Client: The target is large ribosomal subunit protein uL13.

Target sequence: MNKTVVPSLNTVERHWYVVDAENQCLGRLATEVASVLRGKNKPTYTPHLDTGDFVVVINADKVKVTGNKASDKLYRRHSGRPGGMKVETFAALQQRIPERIVEKAIKGMLPHNALGRQLFRKLKVYKGAEHPHGAQQPQPYQLNPSASIK

Starting minibinder sequence: MEELVRSIIKKAENYEEAAEEEDKEQMILLEVLLEEDAEEFEERVEEGDERYREMLRVLKEFLEELDEVYPFQFDKEEFLRLVRSFLRRFKELR

Predicted complex (target, then binder):
């Protein structure tokens, strides 16, 4: 049998990357991480197959929201207690649920089908700088560090 | 329970405004907060309360639909249609 026409998922080499979210725009972070999860930067990229890599996001609690809304915008949260409406700034939300915020943003950049759910499982998001994936030796991934050059 | 219903409606109204303004970051945050409310709603609803169980179903359907229409490119009208349909259906059950 040939294996020369259609690549086998069993032969795709997958790498692990660590991405530091500190001081990164949420939208830019999500776009770049989704691209790595999809494998768009790899020669084996195939739009309907999972050929991408694993991504560990650290310091999710330090991601930045673009624009001037972060400290001024109030978000309502129900706490389940009597009189349970609470009001939080983005900064407070970021401290309480940073992993969910980052995960939702990245998920929104992935296909909304079985493939996208499979890609999402390769994403690991952590509030602080520590993560349990040392054995995989994830390599630092540089998010567009020179983007300010015109 | 009624406090939670009011909170959900207010967040969905804020979501509609965010979608009108194309404020994607605000939409993300409100969706996460609505997911938390859905979890609490599911915890508190009783099997015999058919009205609240239907409200929970409508809420969960809305949140699943948002995940399905969040493509690589933004479609404002699709999000507005979904949240407006949710608000009507949810309020009618109230």
């Amino acid at each position: 049998m040939n294996k020369t026409v259609v690549p086998s998922l069993n032969t795709v080499e997958r790498h692990w990357y660590v991405v530091d979210a500190e001081n990164q725009c949420l939208g830019r972070l999500a776009t770049e991480v989704a691209s790595v999860l999809r494998g768009k930067n790899k020669p084996t990229y195939t739009p309907h197959l999972d050929t991408g890599d694993f991504v560990v996001v650290i310091n999710a609690d330090k991601v930045k929201v673009t624009g001037n809304k972060a400290s001024d915008k109030l978000y309502r949260r129900h706490s389940g207690r009597p009189g349970g409406m609470k009001v939080e700034t983005f900064a407070a939300l970021q401290q309480r649920i940073p992993e969910r915020i980052v995960e939702k943003a990245i998920k929104g950049m992935l296909p909304h089908n079985a493939l996208g759910r499979q890609l999402f499982r390769k994403l690991k998001v952590y509030k602080g700088a520590e993560h349990p994936h040392g054995a995989q030796q994830p390599q630092p991934y540089q998010l567009n560090p020179s983007a300010s050059i015109k | 329970m009624e406090e939670l219903v009011r909170s959900i409606i207010k967040k969905a109204e804020n979501y509609e405004e965010a979608a009108e303004e194309e404020d994607k970051e605000q939409m993300i945050l409100l969706e996460v907060l609505l997911e938390e409310d859905a979890e609490e709603f599911e915890e508190r609803v009783e099997e015999g309360d058919e009205r609240y169980r239907e409200m929970l179903r409508v809420l969960k359907e809305f949140l699943e639909e948002l995940d399905e229409v969040y493509p690589f490119q933004f479609d404002k009208e699709e999000f507005l249609r979904l949240v407006r349909s949710f608000l009507r259906r949810f309020k009618e059950l109230r």

Consultant: Every structure and change in binding discussed here is a computed prediction, not a laboratory measurement.

Client: What do the binder mutations Q26D, E31Q and E68K do?

Consultant: Predicted binding is much weaker. In the starting binder, Q26 hydrogen-bonds to and rests against target Y75, while E31 forms a salt bridge with target K104. Aspartate shortens the reach and glutamine removes the charge, so both contacts may suffer, but the variant has no reliable pose to check.

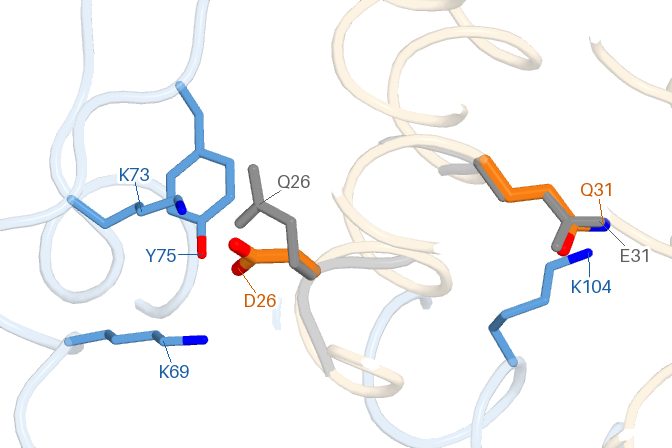
Q26D and E31Q are overlaid on the earlier pose near target K73, Y75 and K104, with old side chains gray, new ones orange and target residues blue. These views use one predicted model apiece and draw its polar contacts as dashes; the text goes by what most predictions agree on, which may be fewer bonds.

Client: Back on the starting design, what about E25Q, L29M and E36Q?

Consultant: This variant is expected to be a weaker binder. Binder E25 normally hydrogen-bonds to target T66, L29 sits against target Y75, F90 and I101, and E36 pairs with target R96 and R100. Neutralizing two acids on this basic surface could be the cost, though the new arrangement is uncertain.

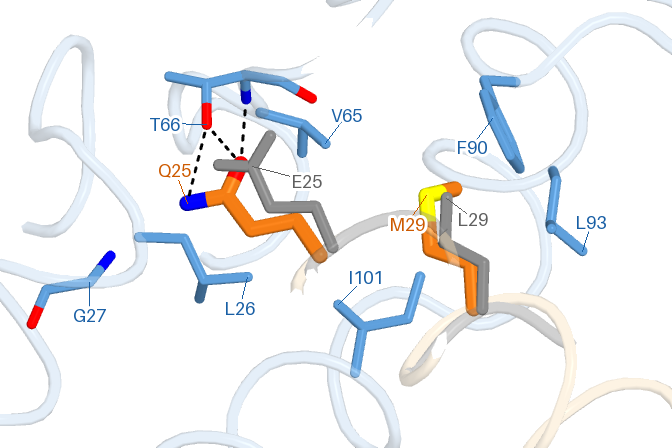
E25Q and L29M appear with target V65, T66, F90 and I101.

Client: And E3K, K11E and E39D?

Consultant: It is predicted to bind worse, with no dependable placement. Binder K11 originally hydrogen-bonds to the backbone of target R76, and E39 pairs with target R100. Glutamate cannot replace lysine as a donor, and the shorter aspartate may fall short of its partner.

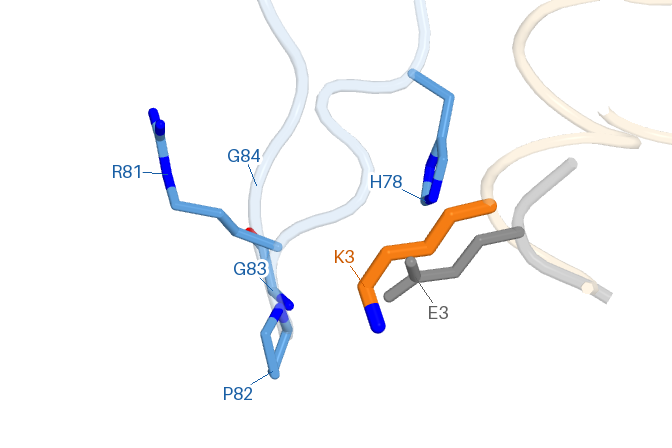
E3K is shown near target H78, G83 and G84.

Client: How do E36K, D67Y and F72Y fare?

Consultant: Predicted binding is far weaker. E36K puts a positive charge where the binder meets target R96 and R100, and D67Y removes the acid that pairs with target K104 and K107. F72Y adds a hydroxyl to a ring lying against target R38 and M109 to P111. Without a trustworthy pose, any of them could be responsible.

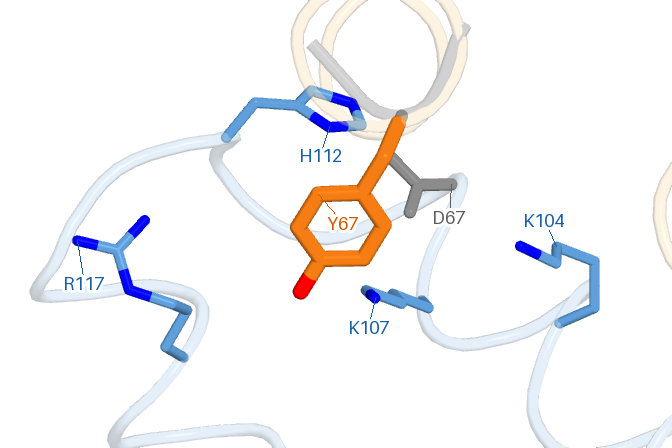
D67Y is overlaid on the earlier pose beside target K104, K107 and H112.

Client: What happens with L4V, D67K and Y70F?

Consultant: Predicted binding is about the same, so the starting design stays. Binder V4 still touches target H78, while F70 only grazes target G108 and H112. Binder K67 loses the aspartate's salt bridges but keeps its backbone hydrogen bond to target H112, suggesting that an acid is not essential there.

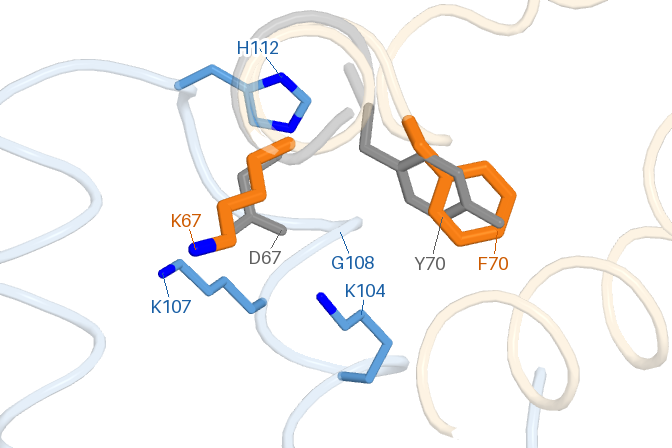
Y70F and D67K appear with target K104, K107, G108 and H112.

Client: What about K10S, I28V and L29I?

Consultant: Predicted binding is stronger, and this becomes the best design so far. On binder helix 2, V28 keeps the contact with target K104 and A105, and I29 stays against target Y75 and F90 but leaves I101. Binder S10 just brushes target R76. The beta-branched side chains may fit this surface more comfortably, but the contacts do not clearly explain the gain.

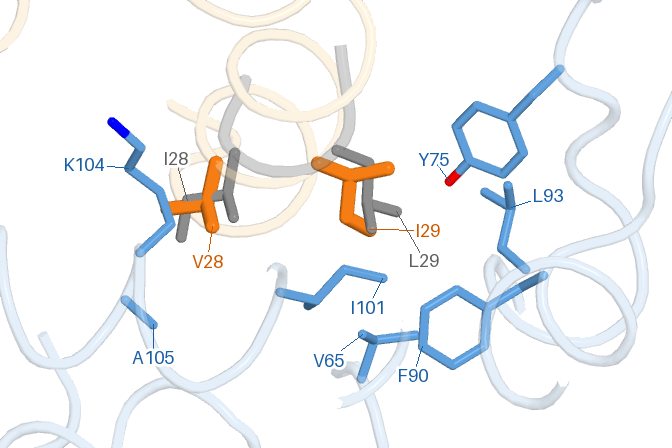
L29I and I28V are shown among target Y75, F90, I101, K104 and A105.

Client: Carrying those forward, what do E21D, E35W and Y70N do?

Consultant: The variant is predicted to bind much worse, and its position is unresolved. Beforehand, binder E21 pairs with target K69, E35 bridges target R100 and K104, and Y70 lies against target G108. Shortening one acid, replacing another with a bulky ring and shrinking the loop residue could disturb all three places.

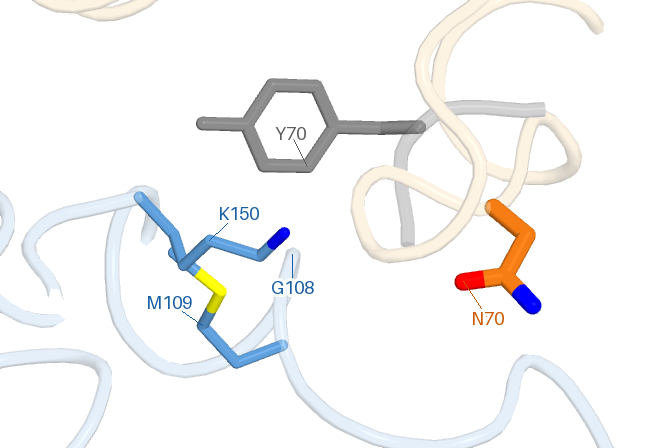
Y70N is overlaid on the earlier pose near target G108 and M109.

Client: And E21Q, D67T and Y70R?

Consultant: This is expected to be a much weaker binder. It adopts a different pose: binder Q21 has no lasting contact, T67 is near target K73 instead of K104 and H112, and R70 skims target L74 to R76 instead of G108. Removing acids while adding arginine plausibly makes the original basic site less welcoming.

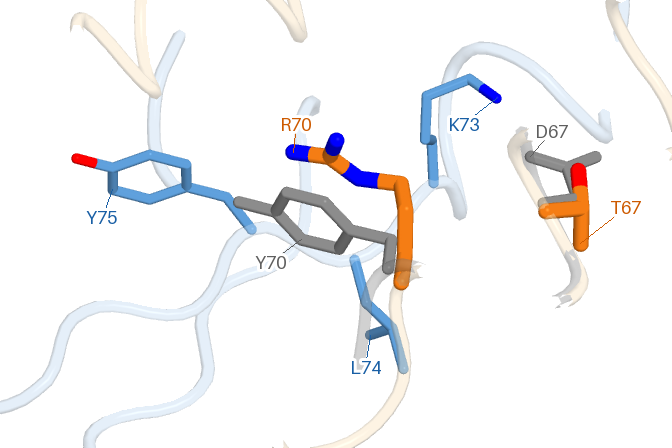
Y70R and D67T appear near target K73, L74 and Y75, with the old binder overlaid on the new pose.

Client: What comes of E3D, Q26R and E35Q?

Consultant: Predicted binding is far weaker, and no convincing pose emerges. Binder Q26 lies against target K73 and Y75, so arginine there may be repelled by the lysine. E35Q also removes the charge that pairs with target R100 and K104.

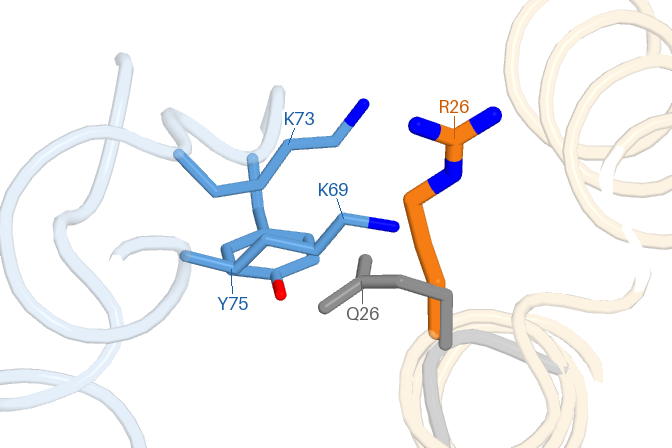
Q26R is overlaid on the earlier pose beside target K69, K73 and Y75.

Client: How about Q26E, R44I and F72Y?

Consultant: That combination is predicted to bind much worse. Before the change, binder Q26 hydrogen-bonds to target Y75, while R44 and F72 only graze target G80 and H112, respectively. The variant cannot be placed reliably, and those contacts do not explain so large a drop.

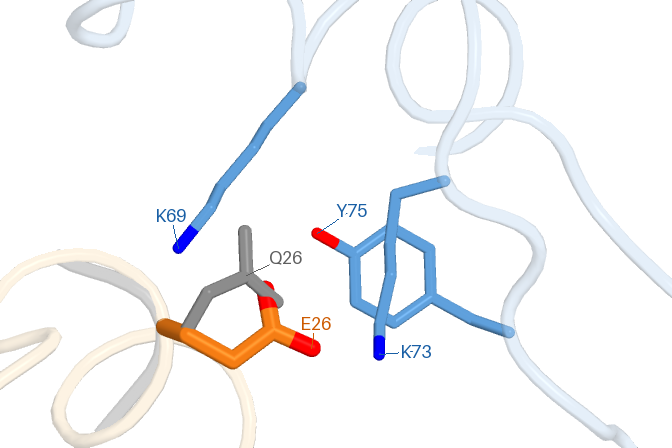
Q26E is superimposed on the earlier pose with target K69, K73 and Y75.

Client: What do D23N, E31Q, E40H and E68R give?

Consultant: They give much weaker predicted binding and no settled pose. Each removes an acid, and binder E31 has a salt bridge to target K104 to lose. Both variants containing E31Q fare badly, but both also make binder position 68 basic, so the cause is not isolated.

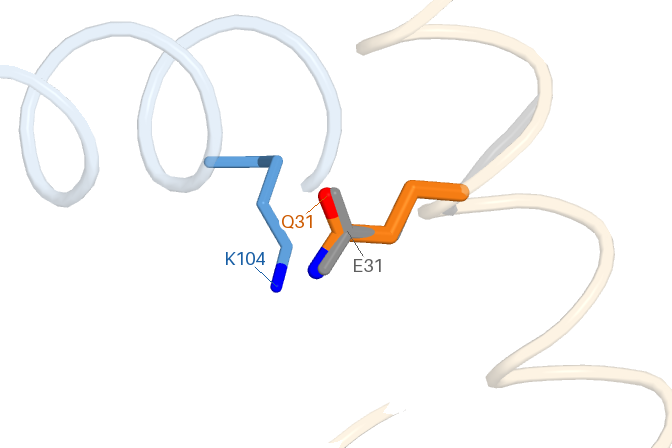
E31Q is overlaid on the earlier pose next to target K104.

Client: What about Q26E, L30E and P71L?

Consultant: This variant is expected to be a stronger binder and becomes the best design so far. Binder E26 keeps the hydrogen bond and packing with target Y75 and adds a salt bridge to target K73, with binder E30 nearby. In the binder's loop, L71 makes a backbone-to-backbone hydrogen bond with target G108, perhaps because leucine has the amide hydrogen that proline lacks. Q26E also appears in the poorly faring variant with R44I and F72Y, so the accompanying mutations evidently matter.

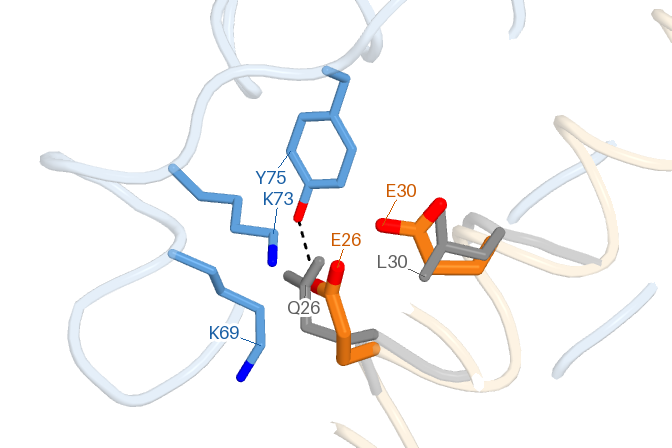
Q26E and L30E are shown with target K69, K73 and Y75.

Client: With those kept, what do R6E, E40H and Q73R do?

Consultant: Predicted binding is essentially unchanged, and they are not adopted. Where binder E40 makes only glancing contact, H40 hydrogen-bonds to the backbone of target H78 and rests against S79 and G80. Binder positions 6 and 73 have no lasting target contact either way. Added contacts need not bring a net gain.

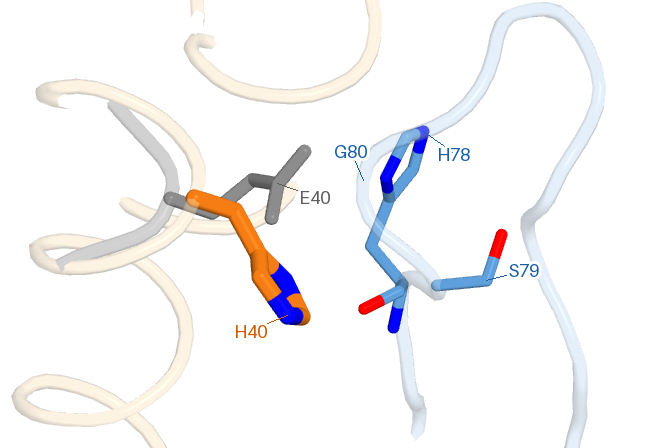
E40H appears beside target H78, S79 and G80.

Client: And E3Y, E36V, D67Y and V69M?

Consultant: It is predicted to bind worse. Binder Y3 trades a hydrogen bond to the backbone of target G83 for contact with H78, and V36 loses the salt bridge to target R96. Binder Y67 leans on target K107 but gives up the bonds to K104 and H112. The new packing seems not to repay the lost polar contacts.

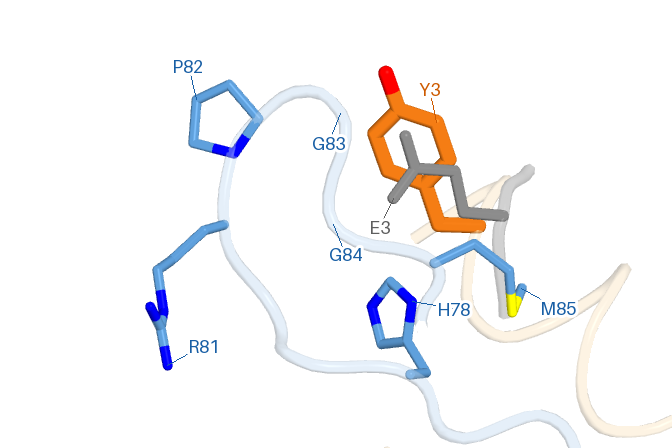
E3Y is shown near target H78, G83, G84 and M85.

Client: What happens with S7V, E17K and Q73R?

Consultant: The variant is expected to bind about as well, so the best design so far stands. Binder V7 nestles against target R76, H78 and M85, where serine makes little contact, while binder K17 and R73 have no steady partner. The fuller packing brings no evident benefit in this combination.

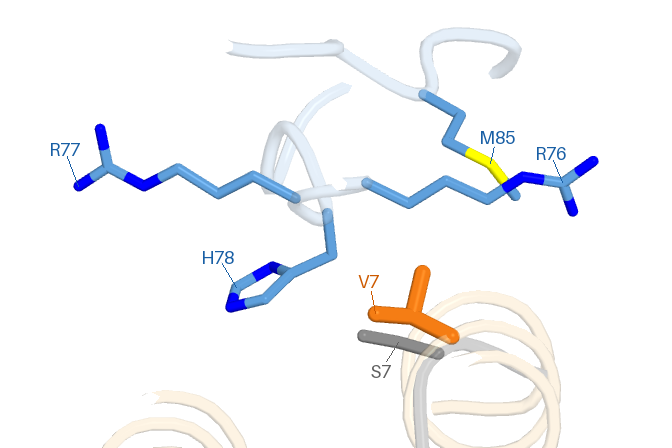
S7V appears with target R76, R77, H78 and M85.

Client: What about S7V with K11H, N14D and E68R?

Consultant: Predicted binding is stronger, making this the best design so far. Binder V7 sits against target R77, H78 and M85, H11 preserves the hydrogen bond to the backbone of target R76, and D14 gains a salt bridge to target K73. Binder E3 also picks up hydrogen bonds to the backbone of target S79 and G84, while R68 merely brushes target H112. Since the previous variant also has S7V, the other mutations probably contribute, with the new salt bridge a plausible reason.

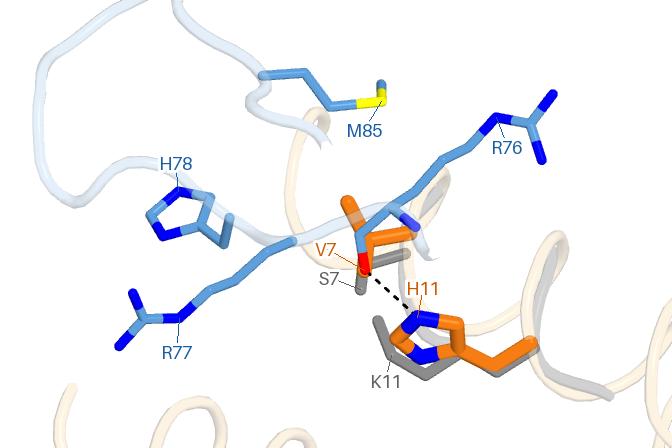
S7V and K11H are shown against target R76, R77, H78 and M85.

Client: Building on that, how do E35W, E36W and V69Q fare?

Consultant: The result is expected to be a weaker binder. Binder W35 loses the salt bridges to target R100 and K104, and W36 lies against target R77, R96 and I97 without the charge pairing to R96. Binder E3 loses its recently gained contacts too. Aromatic bulk appears a poor substitute for these acids.

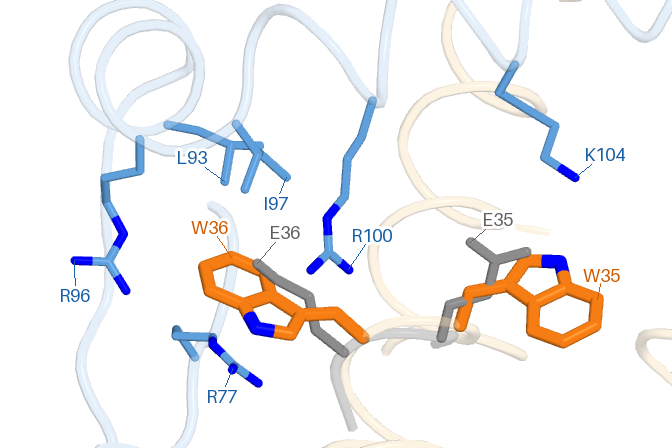
E36W and E35W appear among target R77, R96, I97, R100 and K104.

Client: And E35Y, R44T and Y70W?

Consultant: Predicted binding is much weaker, with no credible pose. Binder Y70 fits along target G108 to H112 and hydrogen-bonds to R38 and the M109 backbone, an arrangement that tryptophan, larger and without a hydroxyl, may not reproduce. E35Y removes the acid facing target R100 and K104, and R44T shortens a side chain touching target H78, so the blame may be shared.

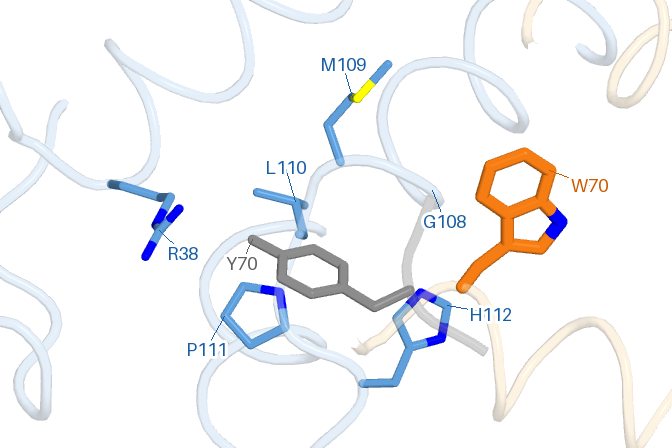
Y70W is overlaid on the earlier pose near target R38 and G108 to H112.

Client: Which design is best overall?

Consultant: It is the one carrying S7V, K10S, K11H, N14D, Q26E, I28V, L29I, L30E, E68R and P71L. It is predicted to bind far better than the start, with a confidently modelled interface.

Final sequence: MEELVRVIISHAEDYEEAAEEEDKEEMVIEEVLLEEDAEEFEERVEEGDERYREMLRVLKEFLEELDRVYLFQFDKEEFLRLVRSFLRRFKELR

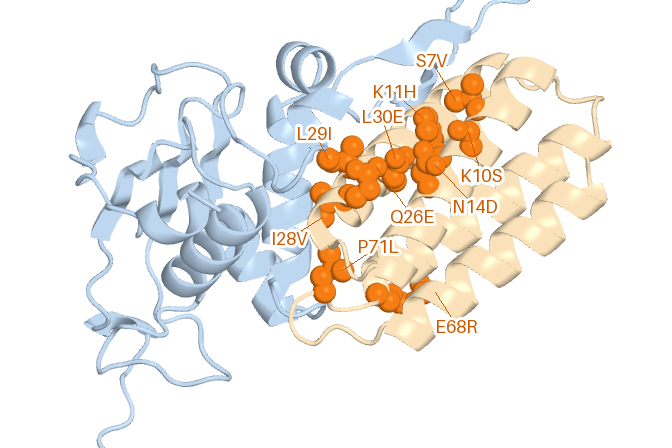
The whole final complex shows the target in pale blue and the binder in pale orange, with side chains that differ from the start as orange spheres.

Client: So what does this target want from a binder?

Consultant: The predictions favor a compact hydrophobic patch surrounded by acids. On binder helix 2, V28, I29, V32 and L33 supply modest aliphatic side chains against target Y75, F90, L93, A105 and the long side chains of R100 and K104. Binder E31, E35, E36 and E39 meet the target's R96, R100 and K104 cluster. Binder D14, E26 and E30 surround target K73, while binder D23 and E25 pair with target K69.

At one flank, they favor E3, a small hydrophobic residue at 7 and a hydrogen-bonding one at 11 on binder helix 1, along target R76 to M85. At the other, they favor a binder loop with tyrosine at 70 and backbone at 71 and 72 available to bond with target G108. Phenylalanine at binder 70 and lysine at 67 are tolerated together in the starting design.

The predictions argue against neutralizing or reversing the helix 2 acids that form salt bridges, swapping them for large rings, or placing arginine at binder 26. Variants with asparagine, arginine or tryptophan at binder 70, or tyrosine at 72, also fare poorly. Because the mutations come in groups, these recurring patterns are firmer guides than any single substitution.